The target is a DUF4258 domain-containing protein from a Gammaproteobacteria bacterium.

Target sequence: MRLTVHARRRMHQRKVTLREVLNVLRRGAFEEAPAPSLKPPGHWTARLADRTGVAVVIGFDPEGRPIVLDVVTVMRGR

Starting antibody Fv, with each chain numbered sequentially: VH: QVQLQQSGAELMKPGASVKISCKATGYTLTDYNMEWVKQRPGHGLEWIGEINPSRGILNYNEKFKGKATFTADTSSNTAYMQLSSLTSEDSAVYYCARLDNYAGELIDYWGQGTSVTVSS VL: DIKMTQSPSSMYASLGERVTITCKASQDIYKYLSWFQQKPGKSPKTLIYRASNLADGVPSRFSGSGSGQDYSLTISSLEYEDMGIYYCLQNDDIPYTFGSGTKLEIK

Here is the predicted structure of the unmutated complex.
Amino acid sequence: MRLTVHARRRMHQRKVTLREVLNVLRRGAFEEAPAPSLKPPGHWTARLADRTGVAVVIGFDPEGRPIVLDVVTVMRGR
Amino acid sequence: QVQLQQSGAELMKPGASVKISCKATGYTLTDYNMEWVKQRPGHGLEWIGEINPSRGILNYNEKFKGKATFTADTSSNTAYMQLSSLTSEDSAVYYCARLDNYAGELIDYWGQGTSVTVSS
Amino acid sequence: DIKMTQSPSSMYASLGERVTITCKASQDIYKYLSWFQQKPGKSPKTLIYRASNLADGVPSRFSGSGSGQDYSLTISSLEYEDMGIYYCLQNDDIPYTFGSGTKLEIK
Repeated sequence: MRLTVHARRRMHQRKVTLREVLNVLRRGAFEEAPAPSLKPPGHWTARLADRTGVAVVIGFDPEGRPIVLDVVTVMRGR
Repeated sequence: QVQLQQSGAELMKPGASVKISCKATGYTLTDYNMEWVKQRPGHGLEWIGEINPSRGILNYNEKFKGKATFTADTSSNTAYMQLSSLTSEDSAVYYCARLDNYAGELIDYWGQGTSVTVSS
Repeated sequence: DIKMTQSPSSMYASLGERVTITCKASQDIYKYLSWFQQKPGKSPKTLIYRASNLADGVPSRFSGSGSGQDYSLTISSLEYEDMGIYYCLQNDDIPYTFGSGTKLEIK
């Protein structure tokens, strides 16, 4: 798992901890199922959320060995 | 229908404080961030800061720390900005605006603006 | 602070003309750029968010593009109702910062 610069900025701005992000990735449900992304080509994106109201957008290369999850952004309050 | 209704124009003396209200209708205030923006002729638009009412999270433009204070009253579904120690530089139109972080950081509704005039 | 350099500051264009307004950020803003239109005496209206997404109710002649530091707003065929002042905003990093505006007038 890797955090983008933007994701780190949103975590600060919205008081989302690394533990909360990891919990969403481990225990969360898809709000938006994995689908191909236009950027970069060959990558997929998905949105996961947990019951605490934290959501995380991830990007990944499904052909990656290993598959590395990029945390693109975080959201709070829905 | 979503609407942000701001309080009316204010004529203020230097050194006073003013509290601008932003009443939300058509949605629950705590579901979105509220942004505050200043517009002064010749100075364009300036972001003052934001409040996340559900968590009480506040982010200020450092330029406006000590000048602006954000609060929210969930029972009245209303956000507030107080401006303290008013000077002529605070004469401006002030907007509240709703931020939808789930829709990709969309600012989708703006209040009508509140004119604050600080007499010289 | 992220500086937004918007150009041009003002312009005249003819009805039906293609119009392009640009904003350059002082660092990568990861497409967290919005475009707004403001008519005299009115509050701003959101046109584009996340660099290229058209806000609800905005005519399809408006489009946004860009990535990294360089962004643009395009009006494919200028209409009379498009007169006003246009602003960009980055909302990647606090403080969020606006461009200085572009006044668009029809000659």

Every structure and binding effect described here is a computational prediction, not a measurement.

## Step 1: CDR-H1 and CDR-L3

Heavy-chain N33E changes a residue that only grazes target R14. Light-chain D92W replaces an aspartate that forms a salt bridge with target R9 and hydrogen bonds to H6, R10 and Q13. Predicted affinity is diminished versus the starting design, which remains the current lead.

The binder shifts, with light-chain W92 lying against target H6, V72 and T73 and heavy-chain E33 finding no stable partner. The new packing probably fails to replace the aspartate's polar network.

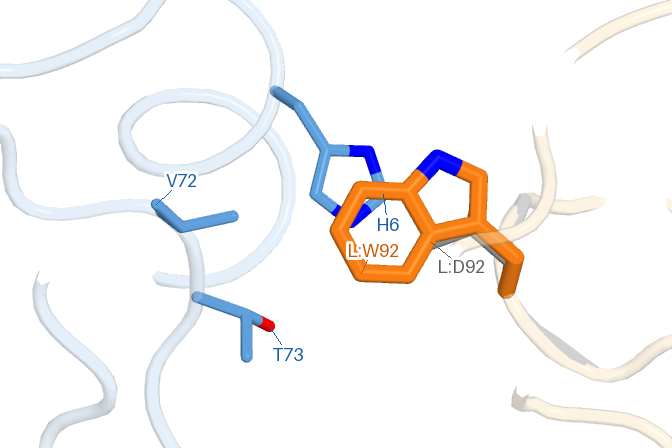
Light-chain D92W near target H6, V72 and T73, with the old binder overlaid on the new pose, the old side chain gray, the new one orange and target residues blue. In every panel, a dashed line is a polar contact in that particular model; the text counts only contacts that most of the models share.

## Step 2: CDR-H1, CDR-H3 and CDR-L1

Heavy-chain D31Y and G104D accompany light-chain K31W. D31 brushes target G77 and R78, G104 has no stable contact, and K31 sits near the similarly positive target K39. With these swaps in the binder, predicted affinity rises sharply, and all three enter the current lead.

Light-chain W31 rests against target K39, which also gains hydrogen bonds to light-chain R50, S52 and N53. Neither new heavy-chain residue makes a lasting contact. Replacing repulsion with aromatic packing is the likeliest explanation, although no swap is tested alone.

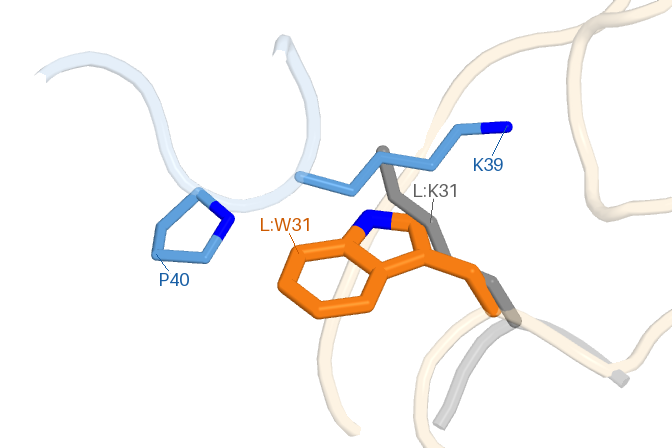
Light-chain K31W beside target K39 and P40.

## Step 3: CDR-L3

Light-chain N91G alters a residue with a backbone hydrogen bond to target R10, while light-chain I94T alters one lying against target Q13. The prediction is a large regression from the current lead.

The variant cannot be placed reliably on the target, so its contacts are unknown. Glycine may loosen the loop, while threonine offers less nonpolar surface than isoleucine.

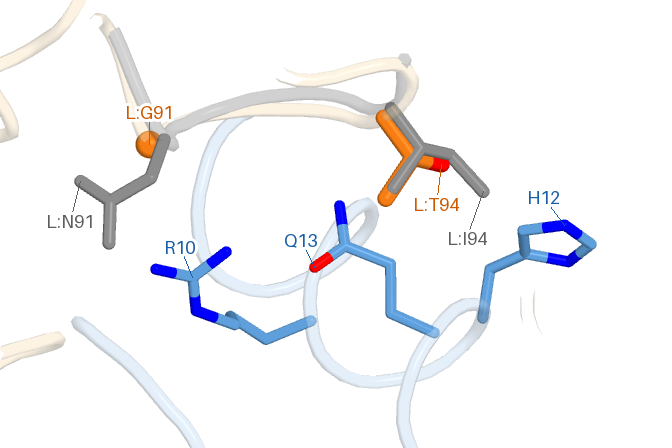
Light-chain N91G and I94T overlaid on the earlier pose, near target R10 and Q13.

## Step 4: CDR-L3

Light-chain D93Y removes an acid paired with target R9, and light-chain Y96L removes a hydrogen-bond partner of target R10 and Q13. The pair probably impairs binding severely.

No dependable bound structure emerges. Both swaps withdraw polar partners from an arginine-rich helix, and the lost negative charge is a plausible cause.

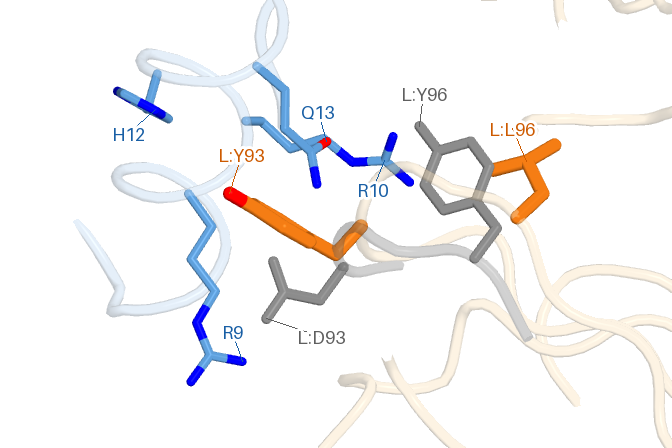
Light-chain D93Y and Y96L with target R9, R10 and Q13.

## Step 5: CDR-H3 and CDR-L1

Heavy-chain N101D comes with light-chain Y32M. N101 meets target R14 through packing and a backbone hydrogen bond, while Y32 leans on target H6 and hydrogen bonds to it. The variant's modelled grip loosens.

Heavy-chain D101 keeps the same contacts without gaining a salt bridge. Light-chain M32 still touches target H6 but lacks the hydrogen bond, and light-chain N53 loses its bond to target K39. These uncompensated losses may explain the decline.

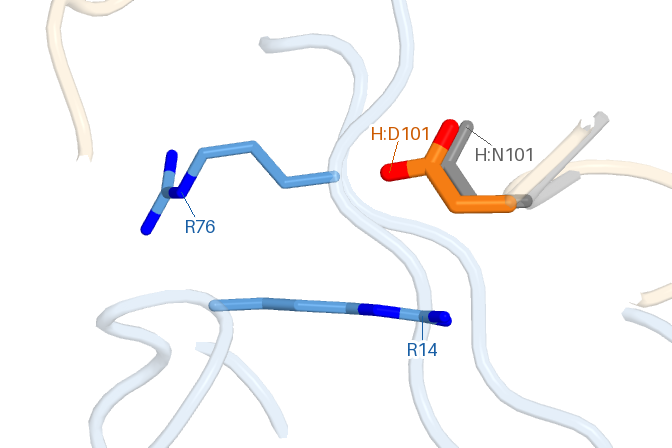
Heavy-chain N101D near target R14 and R76.

## Step 6: CDR-L1 and CDR-L3

Light-chain Y32W enlarges the ring bonded to target H6, and light-chain N91D adds charge at the backbone contact with target R10. Against the current lead, the pair likely loses on binding.

Locally, W32 keeps its hydrogen bond and reaches target T73, while D91 gains a salt bridge to target R10. The cost seems to arise elsewhere: heavy-chain D100 and Y102 lose contacts with target R78 and M75, respectively, and light-chain D92 loses its backbone bond to R10.

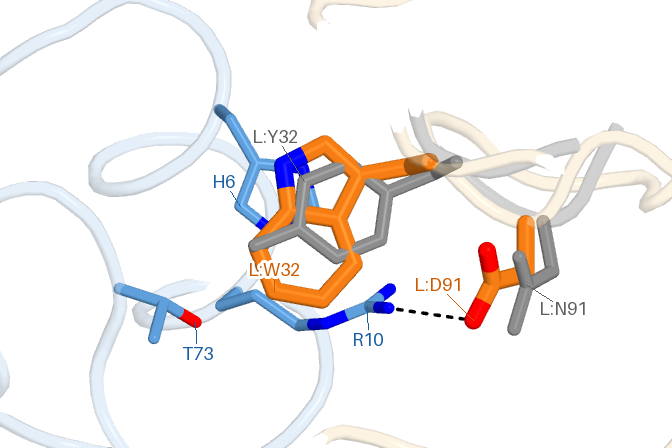
Light-chain Y32W and N91D with target H6, R10 and T73.

## Step 7: CDR-L1 and CDR-L3

Light-chain Y30F trims the hydroxyl from a ring touching target V5 and H6. Light-chain D92Y replaces the acid engaging target H6, R9, R10 and Q13. Computed affinity is greatly diminished versus the current lead.

The complex is too uncertain to assign contacts. Phenylalanine preserves the ring, so suspicion falls on exchanging a compact acid for an aromatic residue, as in step 1.

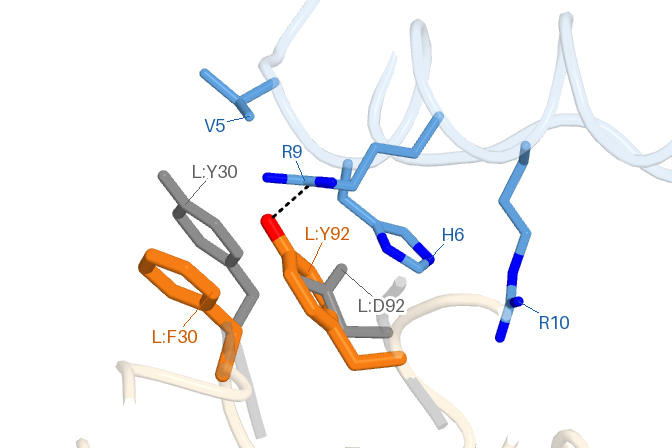
Light-chain D92Y and Y30F with target V5, H6, R9 and R10.

## Step 8: CDR-H2 and CDR-L1

Heavy-chain R55Y joins light-chain W31L and Y32N. R55 bonds to the target T52 backbone and lies against R76 despite their shared charge; W31 and Y32 cover target K39 and H6. When these swaps enter the binder, expected affinity falls steeply.

No trustworthy placement results. Shrinking both light-chain aromatics while changing a heavy-chain hydrogen-bond donor may weaken separate parts of the interface at once.

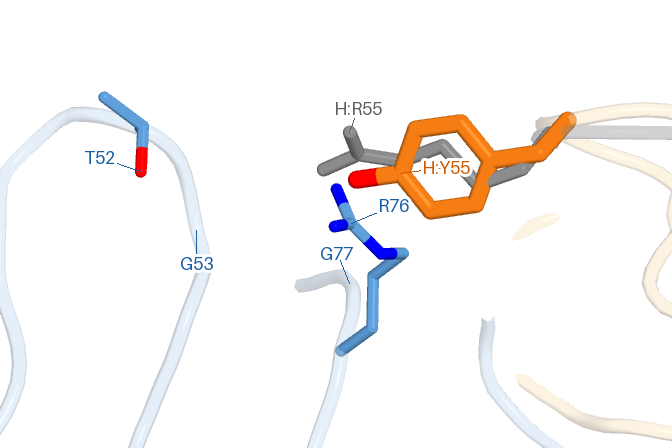
Heavy-chain R55Y overlaid on the earlier pose, near target T52 and R76.

## Step 9: CDR-H2 and CDR-L3

Heavy-chain N52K changes a residue with no lasting contact. Light-chain N91A and Y96W change hydrogen-bond partners of target R10, with Y96 also reaching Q13. Predicted binding shows a large regression from the current lead.

The binding geometry is unresolved. An added positive charge near a basic surface, or altered side-chain sizes in CDR-L3, could be responsible.

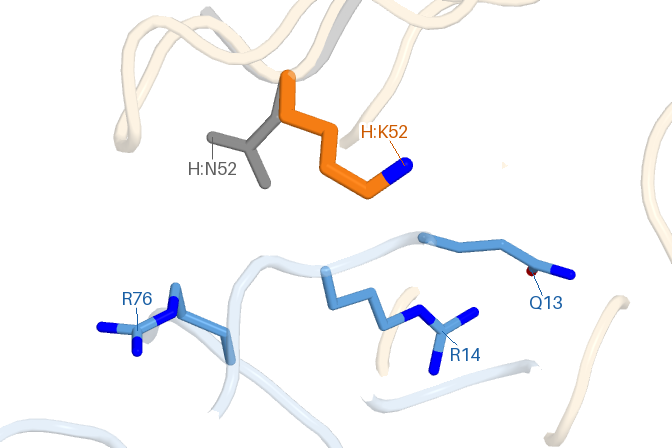
Heavy-chain N52K overlaid on the earlier pose, near target Q13, R14 and R76.

## Step 10: CDR-H2 and CDR-L1

Heavy-chain R55M replaces the arginine contacting target T52 and R76, and light-chain W31E replaces the ring against target K39. Together they probably impair binding greatly.

Both swaps look favorable by charge alone, yet the variant finds no convincing orientation. The arginine's hydrogen bond and the tryptophan's broad surface may matter more than charge matching.

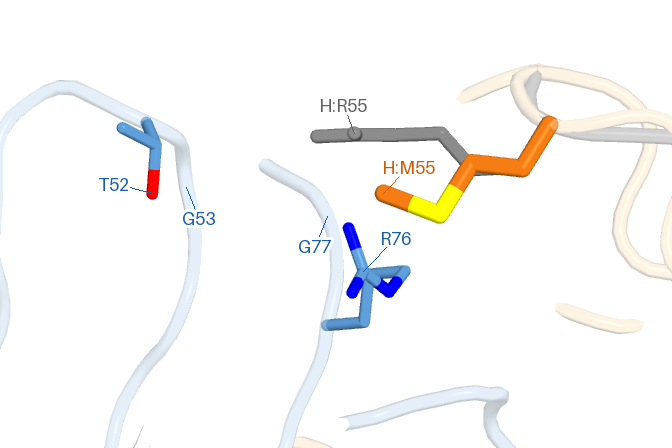
Heavy-chain R55M overlaid on the earlier pose, near target T52 and R76.

## Step 11: CDR-H3 and CDR-L1

Heavy-chain Y102K and E105D accompany the light-chain reversion W31K. Y102 touches target E31, R47, A55, M75 and R78; E105 forms salt bridges with target R10 and R14; W31 covers target K39. The predicted grip loosens considerably.

The binder docks differently. Heavy-chain K102 pairs with target E32 and touches V57, while heavy-chain D105 touches H6 and retains R10 but not R14. Light-chain K31 has no stable partner. The shorter acid and missing ring may undermine the original arrangement, though the effects cannot be separated.

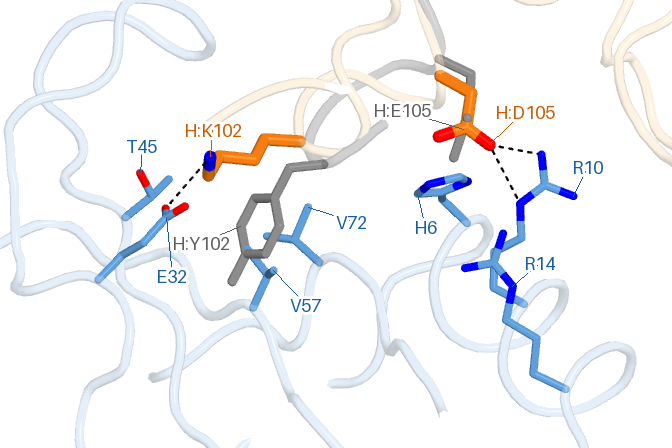
Heavy-chain Y102K and E105D near target H6, R10, R14, E32 and V57, with the old binder overlaid on the new pose.

## Step 12: CDR-H3 and CDR-L1

Heavy-chain Y102N removes the ring among target E31, R47, A55, M75 and R78, and light-chain Y32R removes the one against target H6. This variant likely loses to the current lead on binding.

Heavy-chain N102 only hydrogen bonds to target R47. Light-chain R32 retains the H6 contacts but brings positive charge near target R10. Heavy-chain D100 and light-chain N53 also lose their bonds to target R78 and K39, respectively. Reduced packing and added repulsion plausibly both contribute.

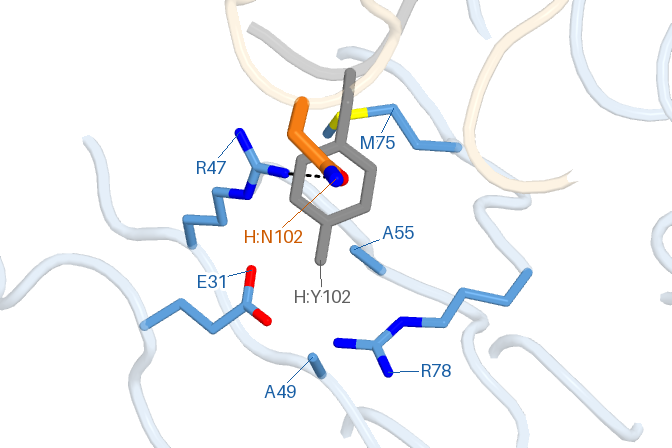
Heavy-chain Y102N among target E31, R47, A55, M75 and R78.

## Step 13: CDR-H1 and CDR-L2

Heavy-chain N33D changes a residue now without a stable contact, while light-chain S52T adds a methyl group to a hydrogen-bond partner of target K39. Predicted affinity is improved, and both swaps join the current lead.

Light-chain T52 keeps the bond and adds packing against target K39. Heavy-chain D33 only skims target R14, and heavy-chain Y102 stops packing against target E31. A closer fit around the lysine may help, as may extra negative charge near the arginine.

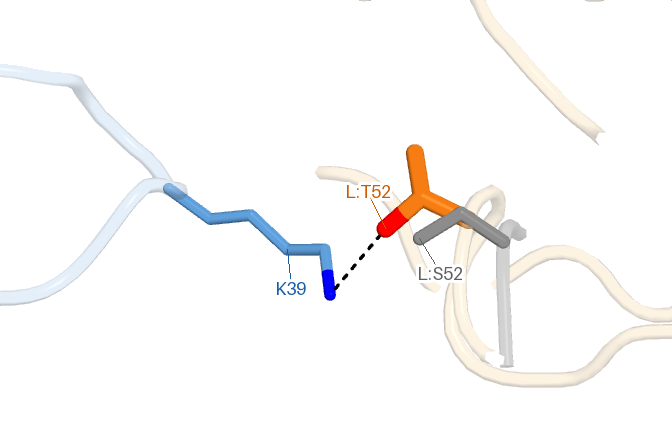
Light-chain S52T beside target K39.

## Step 14: CDR-H3, CDR-L1 and CDR-L3

Heavy-chain D100A removes the acid paired with target R78. Light-chain W31K removes the ring against target K39 and P40, and light-chain I94Y enlarges the residue against target Q13. With all three in place, computed affinity falls sharply.

The model offers no reliable contacts. Restoring lysine near target K39 may revive the original repulsion, although either companion swap could add to the loss.

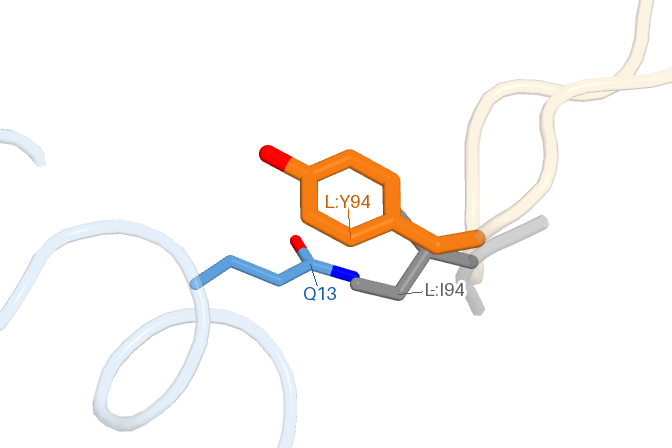
Light-chain I94Y beside target Q13.

## Step 15: CDR-L3

Light-chain D92N neutralizes the acid contacting target H6, R9 and R10, while light-chain I94N makes the residue against target Q13 polar. The result is a large predicted regression from the current lead.

Light-chain N92 keeps only the hydrogen bond to target H6, light-chain N94 disengages, and heavy-chain E105 loses its packing against target R10. Because asparagine nearly matches aspartate in shape, charge appears important at light-chain position 92, though the lost isoleucine may share the blame.

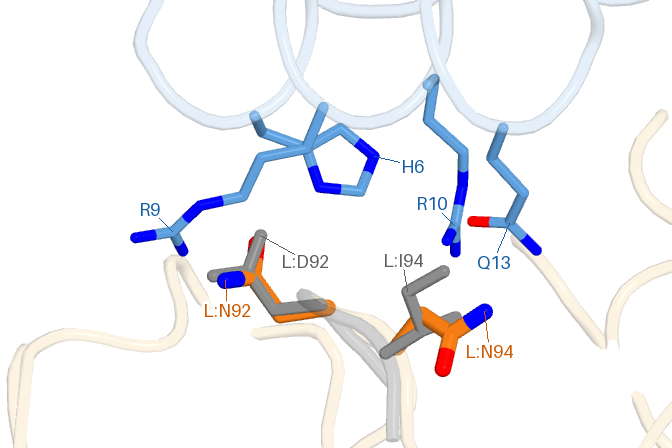
Light-chain D92N and I94N with target H6, R9, R10 and Q13.

## Step 16: CDR-H2 and CDR-L3

Heavy-chain I57F enlarges a residue touching target R14 and K15, and light-chain Y96N shortens one bonded to target R10 and Q13. The pair probably makes little difference to binding and is not carried forward.

Heavy-chain F57 lies against target R14 and R76, light-chain N96 has no steady partner, and light-chain Y30 regains contact with target H6. Either new packing offsets the lost hydrogen bonds, or those bonds contribute little.

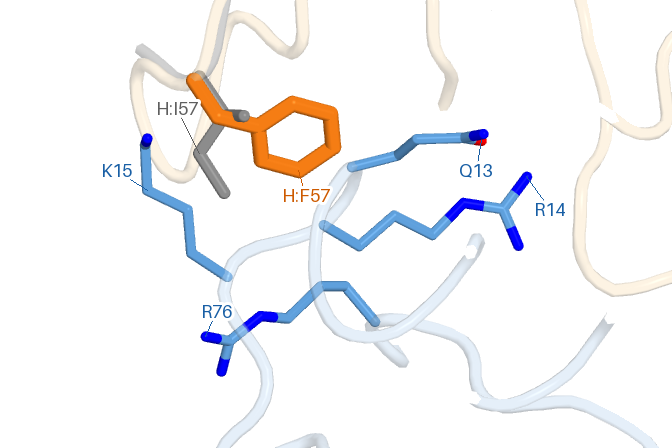
Heavy-chain I57F near target R14, K15 and R76.

## Step 17: CDR-H3

Heavy-chain N101T and Y102K change neighboring residues, the first touching target R14 and M75 and the second target R47, M75 and R78. The modelled grip tightens, and this variant becomes the current lead.

Heavy-chain T101 stays against target R14. Heavy-chain K102 retains the R47 and M75 contacts and forms a salt bridge with target E31, while heavy-chain Y31 settles against target R78. Lysine plausibly suits this site because its long stem packs while its tip reaches an acid. Its poor showing in step 11 came with different companions, suggesting that context matters.

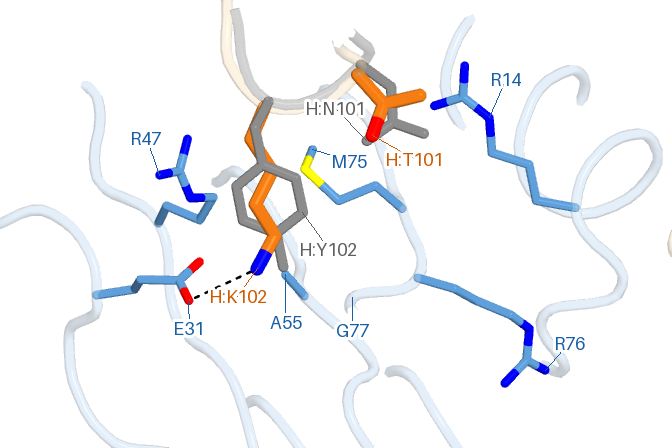
Heavy-chain Y102K and N101T with target R14, E31, R47 and M75.

## Step 18: CDR-L3

Light-chain D93S replaces an acid paired with target R9, and light-chain I94F enlarges the residue against target Q13. Against the current lead, the pair likely loses on binding.

Light-chain S93 offers target R9 only a hydrogen bond. Light-chain F94 still touches target Q13, but light-chain Y96 loses its bond to that glutamine. Weaker attraction to the arginine is a reasonable explanation, perhaps compounded by the larger ring.

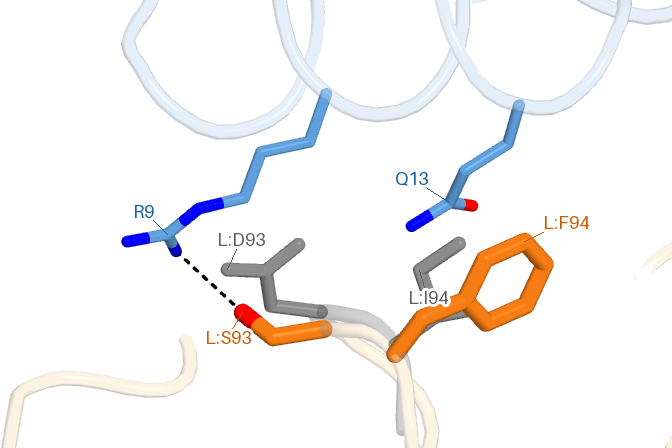
Light-chain D93S and I94F with target R9 and Q13.

## The resulting design and the target's preferences

The best design is that of step 17, predicted to bind far better than the start. It carries heavy-chain D31Y, N33D, N101T, Y102K and G104D, with light-chain K31W and S52T.

Final sequence: VH: QVQLQQSGAELMKPGASVKISCKATGYTLTYYDMEWVKQRPGHGLEWIGEINPSRGILNYNEKFKGKATFTADTSSNTAYMQLSSLTSEDSAVYYCARLDTKADELIDYWGQGTSVTVSS VL: DIKMTQSPSSMYASLGERVTITCKASQDIYWYLSWFQQKPGKSPKTLIYRATNLADGVPSRFSGSGSGQDYSLTISSLEYEDMGIYYCLQNDDIPYTFGSGTKLEIK

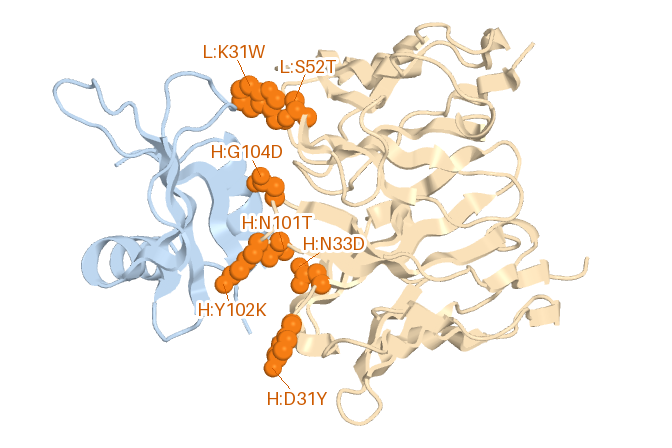
The final complex, with the target pale blue, the binder pale orange and side chains that differ from the start as orange spheres.

Because every step combines swaps, preferences at single positions remain inferences. Along the target helix bearing R9, R10 and R14, the predictions favor acids at light-chain D92 and D93 and heavy-chain E105. Light-chain Y32, N91 and I94 support them at target H6, R10 and Q13, respectively. Around target K39, they favor a broad aromatic face and neutral hydrogen-bond partners, supplied by light-chain W31, T52 and N53. Heavy-chain position 102 appears to need a side chain large enough to pack against target R47 and M75, with lysine also pairing with E31.

The predictions argue against neutralizing or shortening the helix-facing acids, replacing light-chain W31 or Y32, or placing positive charge beside target K39 or R10. They also favor retaining heavy-chain R55 despite its basic neighbor, suggesting that charge matching helps most when existing packing and hydrogen bonds survive.